# A nanobody against a Micromonospora ANTAR domain protein

The target is an ANTAR domain-containing protein from Micromonospora, and the sequence used may represent just one domain of it. The binder is a 116-residue nanobody.

Target sequence: MGTRLDTSRLPTVLVGRRAQVHVDLAAAAMMSTGDRSFSLLHLLEAERIAAEVVRANVQARTLLLDLLARERRGATPGLRALAGRAGLLA

Starting nanobody: QVQLVESGGGLVQPGGRLRLSCAASGFTFIAYVMQWYRQSPGTERELVAAISVEAGATDYGDSVKGRFTISRDNAKTTVYLEMNSLKPEDTATYYCSAMSTTTKYWGRGTQVTVSS

This is the structural model for those sequences.
């Protein structure tokens, strides 16, 4: 039994802020521990909250490109699927 | 003191099922991403499954996708791994991990052996 957050009832500005918090956490982890799985999970959560973040947010897209450039497939299995949804794959 | 205690491992036949639990204490559980890793002798640890703080996002290793399910219960400060359709290749020590932006904790592991 888990807690489910329903963002369908939040004002658009609050939903955008929640998604940005996850982008910020992903960026902070890359600068601190460097854990790629942690960063990817926050980007996946940002996408769930506000899908346009991964398509339009410059910081999120930069993080995705950095993860792709240094990809170790076993560490971030879901990375390529997310990058594809964000339009970053050829 | 920080503890991550895995349980639920054991010997199981191919095609079998197991449920691993990882009981967490000594830190603010709801602030941490939770992960399961596994390692066989002579190999590097590999990510099996990961679940976000809000449990809205998961990631799975390609070899376990569709067969394993990670979940968390924040009230019990416990993360789970439901393992179905187990194969001999799933034989490994399974480790629970907790991650924040600055901190990484590991459990001691629980053995899963899939054999006839």
């Amino acid at each position: 039994m888990g807690t489910r957050l329903d963002t369908s009832r939040l004002p658009t500005v609050l939903v955008g802020r929640r998604a940005q918090v996850h982008v910020d956490l992903a960026a902070a982890a890359m600068m601190s521990t460097g854990d790629r799985s942690f960063s990817l999970l926050h980007l996946l959560e940002a996408e769930r909250i506000a899908a346009e973040v991964v398509r339009a947010n410059v910081q999120a897209r930069t993080l995705l490109l950095d993860l792709l450039a240094r990809e170790r497939r076993g560490a971030t299995p879901g990375l390529r699927a997310l990058a594809g949804r964000a339009g970053l794959l050829a | 003191q920080v503890q991550l205690v895995e349980s639920g491992g054991g010997l199981v036949q191919p095609g079998g099922r197991l449920r691993l639990s990882c009981a967490a204490s000594g830190f603010t559980f709801i602030a941490y991403v939770m992960q399961w890793y596994r390692q066989s002798p002579g190999t590097e640890r590999e990510l099996v499954a990961a679940i976000s703080v809000e449990a809205g996002a998961t990631d799975y290793g390609d070899s376990v996708k569709g067969r394993f399910t990670i979940s968390r219960d924040n009230a019990k400060t416990t993360v789970y791994l439901e393992m179905n359709s187990l194969k001999p290749e799933d034989t490994a020590t399974y480790y629970c991990s907790a991650m924040s932006t600055t901190t990484k904790y590991w459990g001691r592991g629980t053995q899963v052996t899939v054999s006839s």

The site is mostly helical. The target's F38, L41 and L44 form a hydrophobic surface, flanked by D35 and S37 on one side and E45 and R48 on the other, with L25 and a loop carrying P77 nearby. The nanobody starts with CDR1 over F38 and L41, CDR2 around E45, and CDR3 reaching from D35 to L25.

All structures and effects on binding here are a prediction model's estimates, and none has been measured. Numbering runs sequentially along each chain, not by an antibody scheme. Substitutions are always in the nanobody, and each mutant is compared with the parent, the best design up to that point.

## The charged edges of the site

E54D is predicted to destabilize the complex severely. The parent's E54, in CDR2, forms salt bridges with the target's R18 and R48 despite lying near the like-charged E45. With aspartate, the model finds no reliable docking. The charge is unchanged, so the shorter side chain may simply fall short of the arginines.

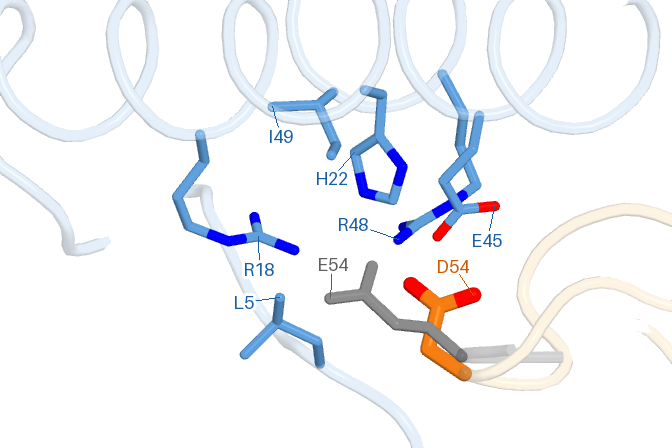
E54D overlaid on the parent's pose near the target's R18, E45 and R48, with the old side chain gray, the new one orange and target residues blue. These views use one predicted model apiece and draw its polar contacts as dashes; the text goes by what most predictions agree on, which may be fewer bonds.

M99N is predicted to bind better. In CDR3, methionine only packs against the target's D35 and F38, whereas asparagine keeps that packing and adds a hydrogen bond to D35. The binder's S52 also settles against the target's E45. An amide probably makes a better neighbor for the carboxylate than a greasy side chain does. This mutant becomes the parent.

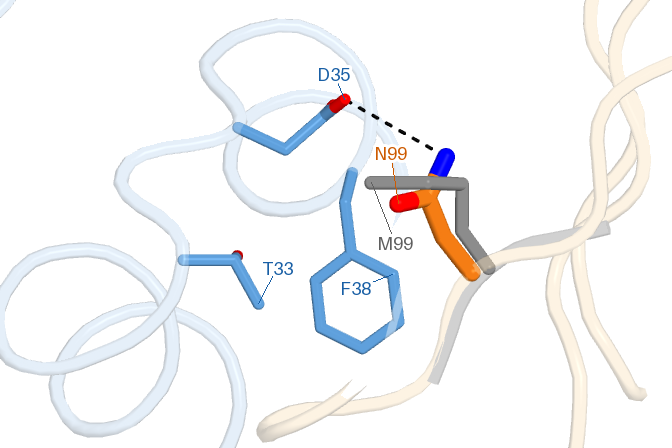
M99N beside the target's T33, D35 and F38.

A55V+N99M scores far below the parent. The binder's A55 only grazes the target's E45, N99 bonds to D35, and with both replaced the model cannot place the nanobody with confidence. Restoring methionine undoes the previous gain, but the starting design docks with it, so the branched valine in CDR2 probably adds trouble of its own.

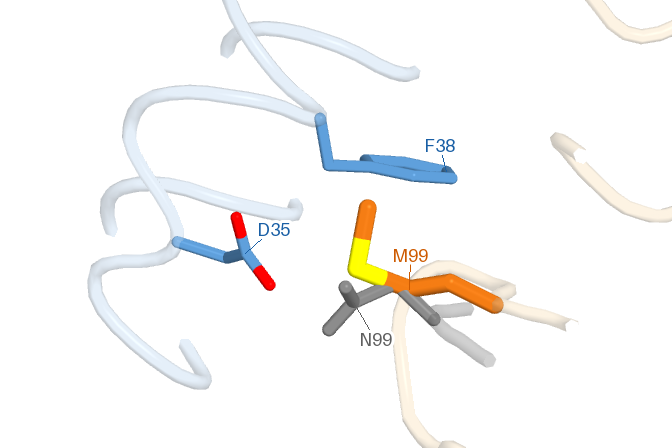
N99M beside the target's D35 and F38.

Q35N+T102N is a predicted loss. The binder's Q35, in CDR1, hydrogen bonds to the target's D35 and S37, while the shorter asparagine merely brushes S37. Position 102 stays at the margin of the target's S32 and T33, and CDR2 loses some contact with E45. Lost reach at position 35 is a plausible cause, though neither substitution is tested alone.

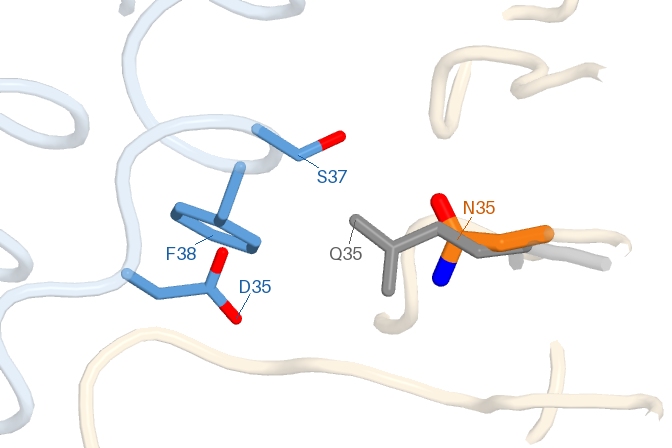
Q35N near the target's D35, S37 and F38.

E54A+N99M is much less likely to bind, by the model. It removes both the carboxylate that pairs with the target's R18 and R48 and the amide that bonds to D35, and no dependable pose remains. Polar anchors are probably being lost at both edges of the site together.

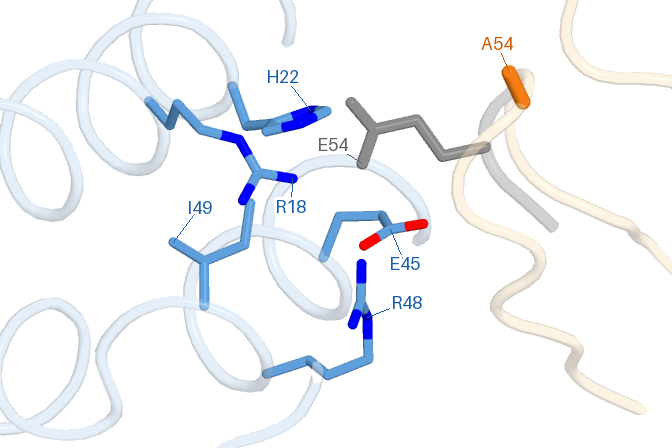
E54A overlaid on the parent's pose, facing the target's R18, E45 and R48.

## The hydrophobic surface and its rim

T101F+K104L is predicted to bind much worse. In CDR3, phenylalanine retains the threonine's packing on the target's L25, A28 and F38 and its backbone hydrogen bond to S32, and it also reaches A29. Leucine, however, gives up the salt bridge from K104 to the target's D35 and finds no lasting contact. The missing charge is the more visible defect, although the large ring could also contribute.

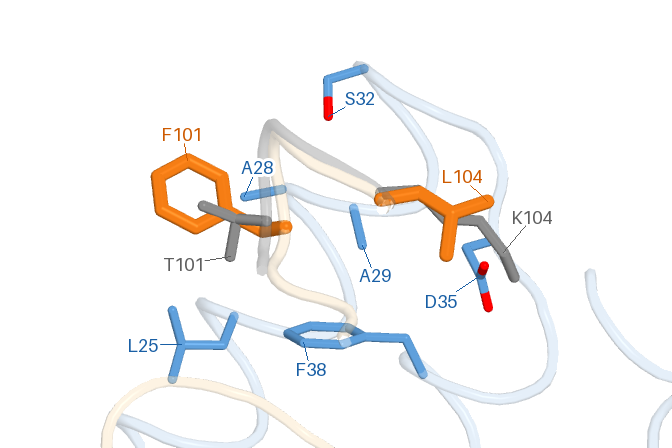
T101F+K104L with the target's L25, A28, A29, S32, D35 and F38.

V33R+T102E brings a large predicted loss. The binder's V33 rests on the target's F38 and L41, while T102 scarcely meets S32 and T33. The mutant has no trustworthy pose to inspect, but a long, charged arginine would be an awkward fit on that hydrophobic surface. The glutamate's share cannot be separated.

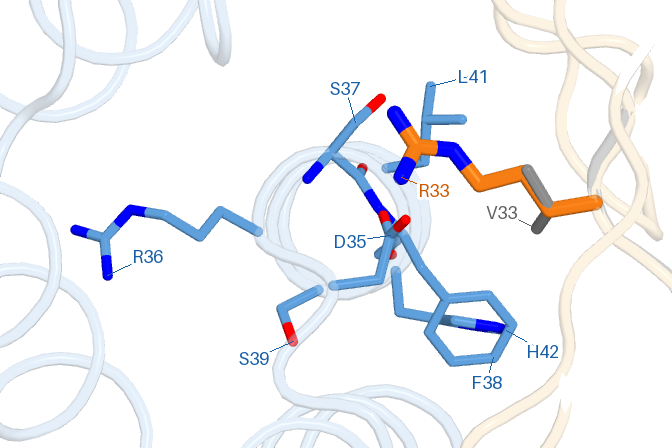
V33R overlaid on the parent's pose near the target's F38, L41 and H42.

E54L scores far below the parent. Leucine cannot pair with the target's R18 and R48, and it makes no stable contact of its own. The binder's V33, S52 and D59 pick up packing elsewhere, while G56 loses its backbone hydrogen bond to the target's E45. Taken with aspartate and alanine, this suggests that the parent needs both charge and length at position 54.

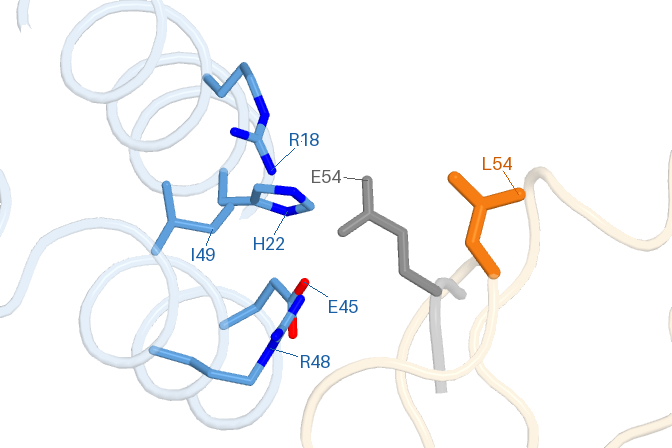
E54L near the target's R18, E45 and R48.

Q35E+A57M is predicted to destabilize the complex greatly, and its docking is uncertain. Glutamate would put a negative charge where the binder's Q35 bonds to the target's D35 and S37. Methionine would need room where the small A57 lies against the target's L44 and E45. Repulsion, crowding or both could be responsible.

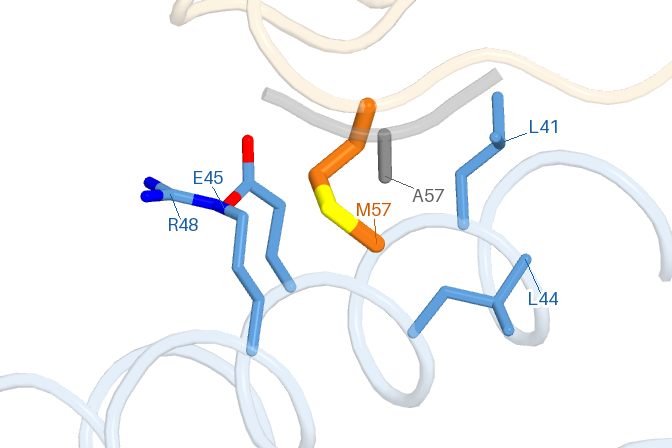
A57M overlaid on the parent's pose by the target's L41, L44, E45 and R48.

## CDR3 along the target's S32 and D35

T101I+T103G scores about level with the parent, which is retained. Isoleucine keeps the backbone hydrogen bond to the target's S32 and packs on A28 and A29, letting go of L25 and F38. Position 103 hardly engages the target's T33 in either form. One set of packing contacts seems to replace another, and the hydroxyl of the binder's T101 appears dispensable.

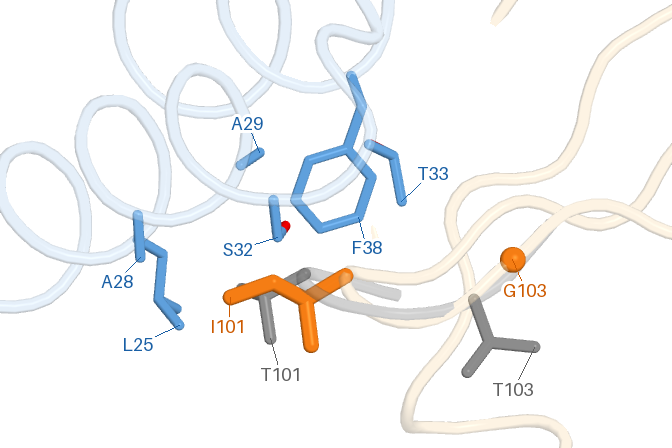
T101I+T103G beside the target's L25, A28, A29, S32, T33 and F38.

N99K+S100N leaves predicted binding essentially unchanged and is not carried forward. Lysine still packs on the target's D35 and F38, with a salt bridge to D35 in place of the hydrogen bond, and position 100 stays peripheral. Position 99 seems to accept different polar partners for the aspartate, with no evident bonus for a full charge.

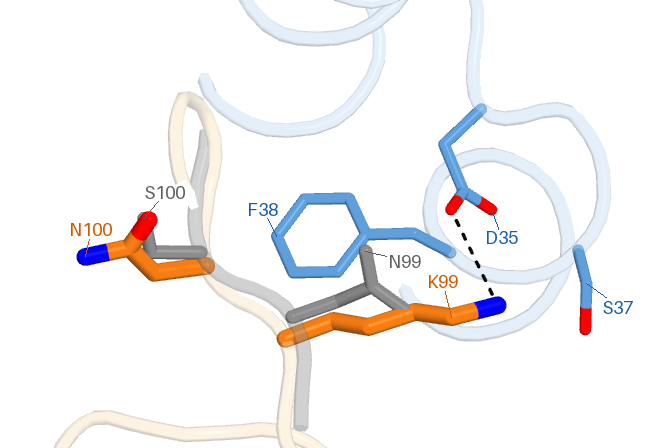
N99K+S100N near the target's D35, S37 and F38.

## CDR2 between the target's E45 and P77

G56L+D59E is predicted to bind worse. Leucine keeps the backbone bond to the target's E45 and adds packing on E45, R48 and I49. Glutamate lies against L44, P77 and G78 but lacks the hydrogen bond that the binder's D59 makes to the G78 backbone. The binder's E54 also loses its salt bridge to R48, while gaining a bond to H22. The new contacts apparently do not repay those given up.

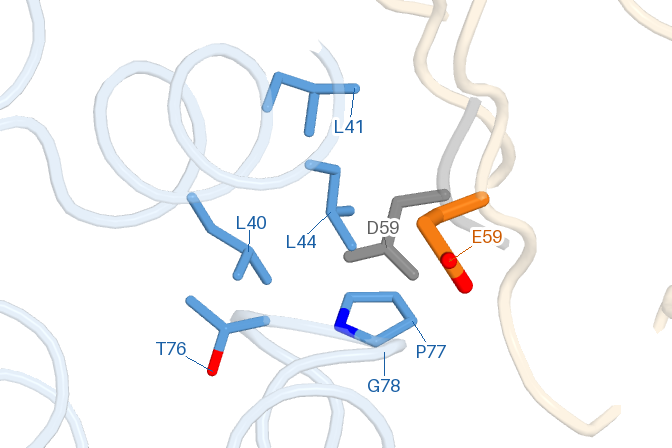
D59E among the target's L44, T76, P77 and G78.

With A57P+D59I, the model makes binding far less likely. Proline still packs on the target's L44 and E45, but it has no backbone NH to donate, and the backbone bonds from the binder's positions 56 and 57 to E45 both disappear. Isoleucine spreads over the target's S37, L40, L41 and P77 at the expense of the bond to G78. Again, packing seems a poor replacement for well-placed hydrogen bonds.

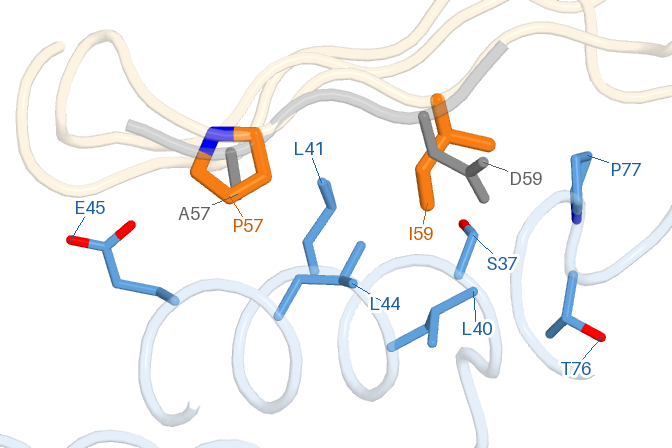
A57P+D59I with the target's S37, L40, L41, L44, E45 and P77.

A57I scores below the parent. The larger side chain extends its packing from the target's L44 and E45 to L41 and R48, yet the binder's S52, G56 and position 57 itself all lose their hydrogen bonds to E45. Alanine probably suits this spot because it lets the loop's backbone come close to the glutamate.

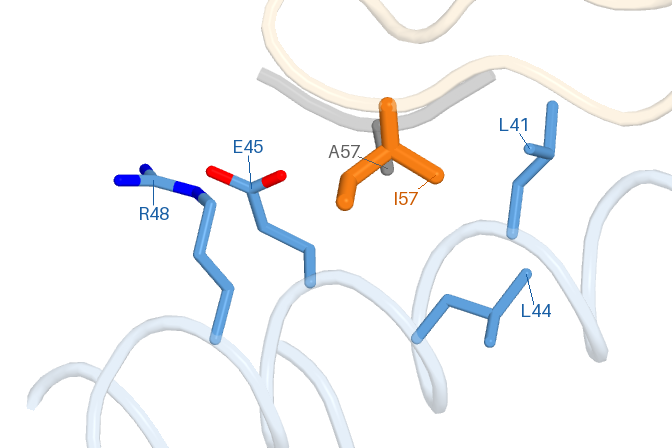
A57I against the target's L41, L44, E45 and R48.

## CDR2 and CDR3 across the site

S52P+T101E is a large predicted loss, with no convincing pose. Proline removes the hydroxyl that bonds to the target's E45 and may distort CDR2. Glutamate brings a charge to where the binder's T101 meets the nonpolar L25, A28 and F38 of the target. Either could be disruptive.

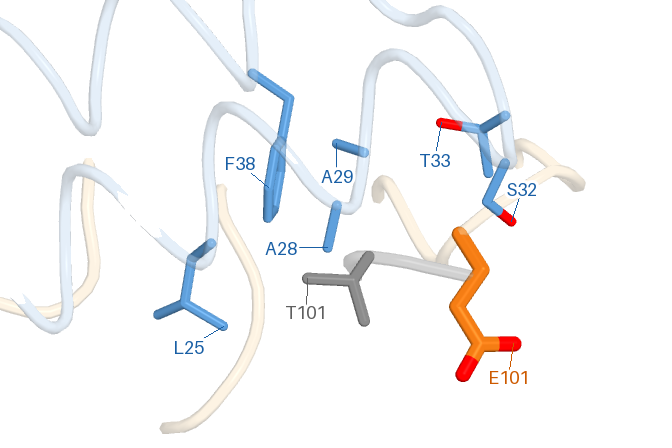
T101E overlaid on the parent's pose near the target's L25, A28, S32 and F38.

T58G+T101A is predicted to bind far worse. Position 58 remains only loosely associated with the target's L41 and L44, though glycine could make the strand more flexible. Alanine keeps the bond to the target's S32 and touches A29 and F38, but leaves L25 and A28. The binder's N99 also loses its bond to D35. Too little bulk at position 101 is one possible reason.

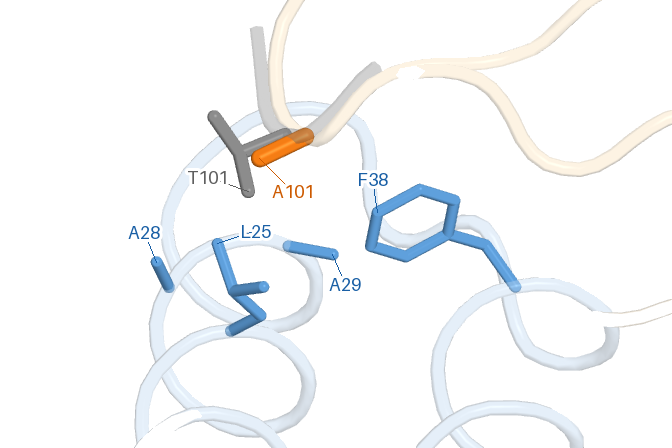
T101A beside the target's L25, A28, A29 and F38.

S52L+N99S is predicted to stabilize the complex and becomes the new parent. Leucine trades the serine's hydrogen bond to the target's E45 for packing across L41, H42 and E45, plausibly covering more of the hydrophobic surface. Serine at 99 keeps the bond to D35 and the contact with F38. The binder's D59 gains a bond to the target's T76, while E54 drops its salt bridge to R18 and no longer sits close to E45. The gain belongs to the pair.

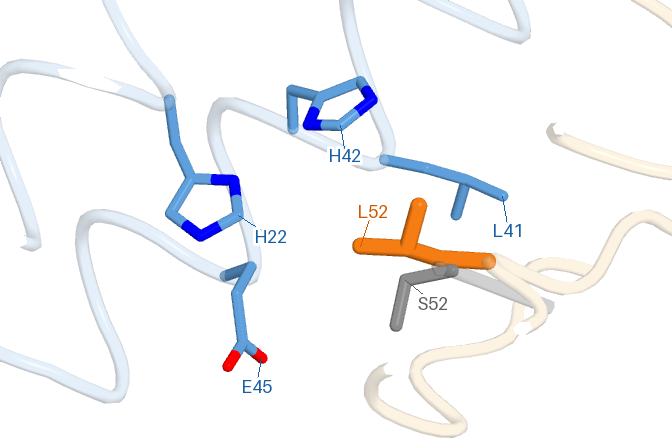
S52L with the target's H22, L41, H42 and E45.

## The periphery of CDR2, and CDR1

I51V+V53P scores above this parent and is carried forward. Position 51 only skims the target's L41, and position 53 has no persistent contact before or after, so local contacts do not explain the result. Elsewhere, the binder's framework residues E44 and R45 meet the target's R72, and its E46 meets G74, while its Q35 and A50 lose some contacts. Proline may stiffen CDR2 and shift how the nanobody sits, but its effect is not isolated.

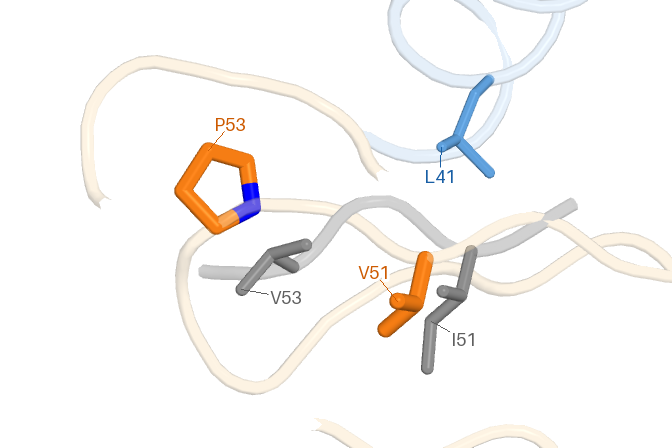
I51V+V53P with the target's L41.

V33M is predicted to destabilize the complex sharply. Methionine packs on the target's F38 and L41 just as valine does. However, the binder's A57 and D59 both come away from the target's L44, and A57 loses its backbone bond to E45. The longer side chain probably props CDR2 off the surface.

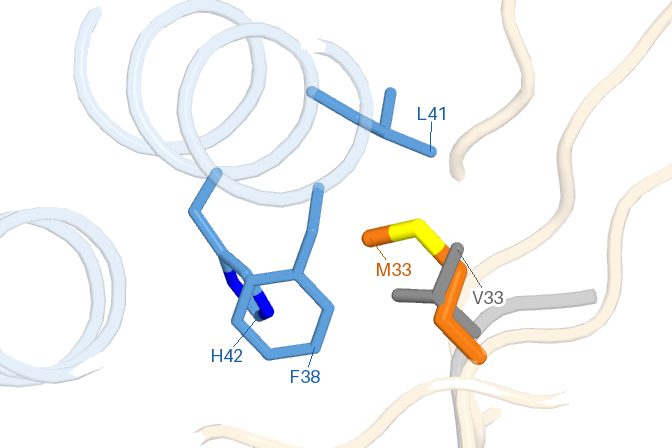
V33M against the target's F38, L41 and H42.

## The whole interface

The best design is the parent carrying I51V+S52L+V53P+M99S relative to the start. It is predicted to bind far better than the starting nanobody, and its interface is modelled with confidence.

Final nanobody: QVQLVESGGGLVQPGGRLRLSCAASGFTFIAYVMQWYRQSPGTERELVAAVLPEAGATDYGDSVKGRFTISRDNAKTTVYLEMNSLKPEDTATYYCSASSTTTKYWGRGTQVTVSS

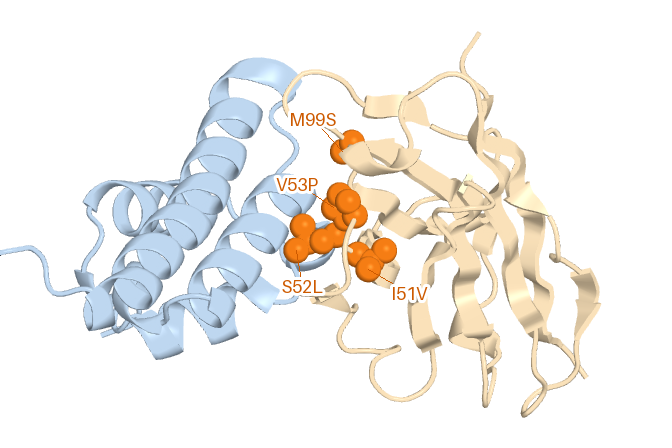
The final complex, with the target pale blue, the binder pale orange and the side chains that differ from the start as orange spheres.

At the center, the predictions favor closely fitted hydrophobic side chains: a compact valine at binder position 33 on the target's F38 and L41, leucine at 52 across L41 and H42, and alanine at 57, where the backbone bonds to E45. At 101, a medium-sized, uncharged residue such as threonine or isoleucine suits the patch around the target's A28.

Around the rim, they favor polar partners of the right length. The target's D35 is met by a hydrogen bond donor at binder position 99 and lysine at 104, its S37 by glutamine at 35, and its G78 backbone by aspartate at 59. Glutamate is the safest choice at 54, since every replacement tried is a large predicted loss, although its salt bridges are not among the final design's main contacts. The framework extends the interface, with the binder's E44 pairing with the target's R72 and its L47 lying on S37 and P77.

The predictions argue against extra bulk at 33 or 57 and, less directly, against charges on the hydrophobic surface or proline at 57. Most consistently, they disfavor added packing that costs the hydrogen bonds between the CDR2 backbone and the target's E45.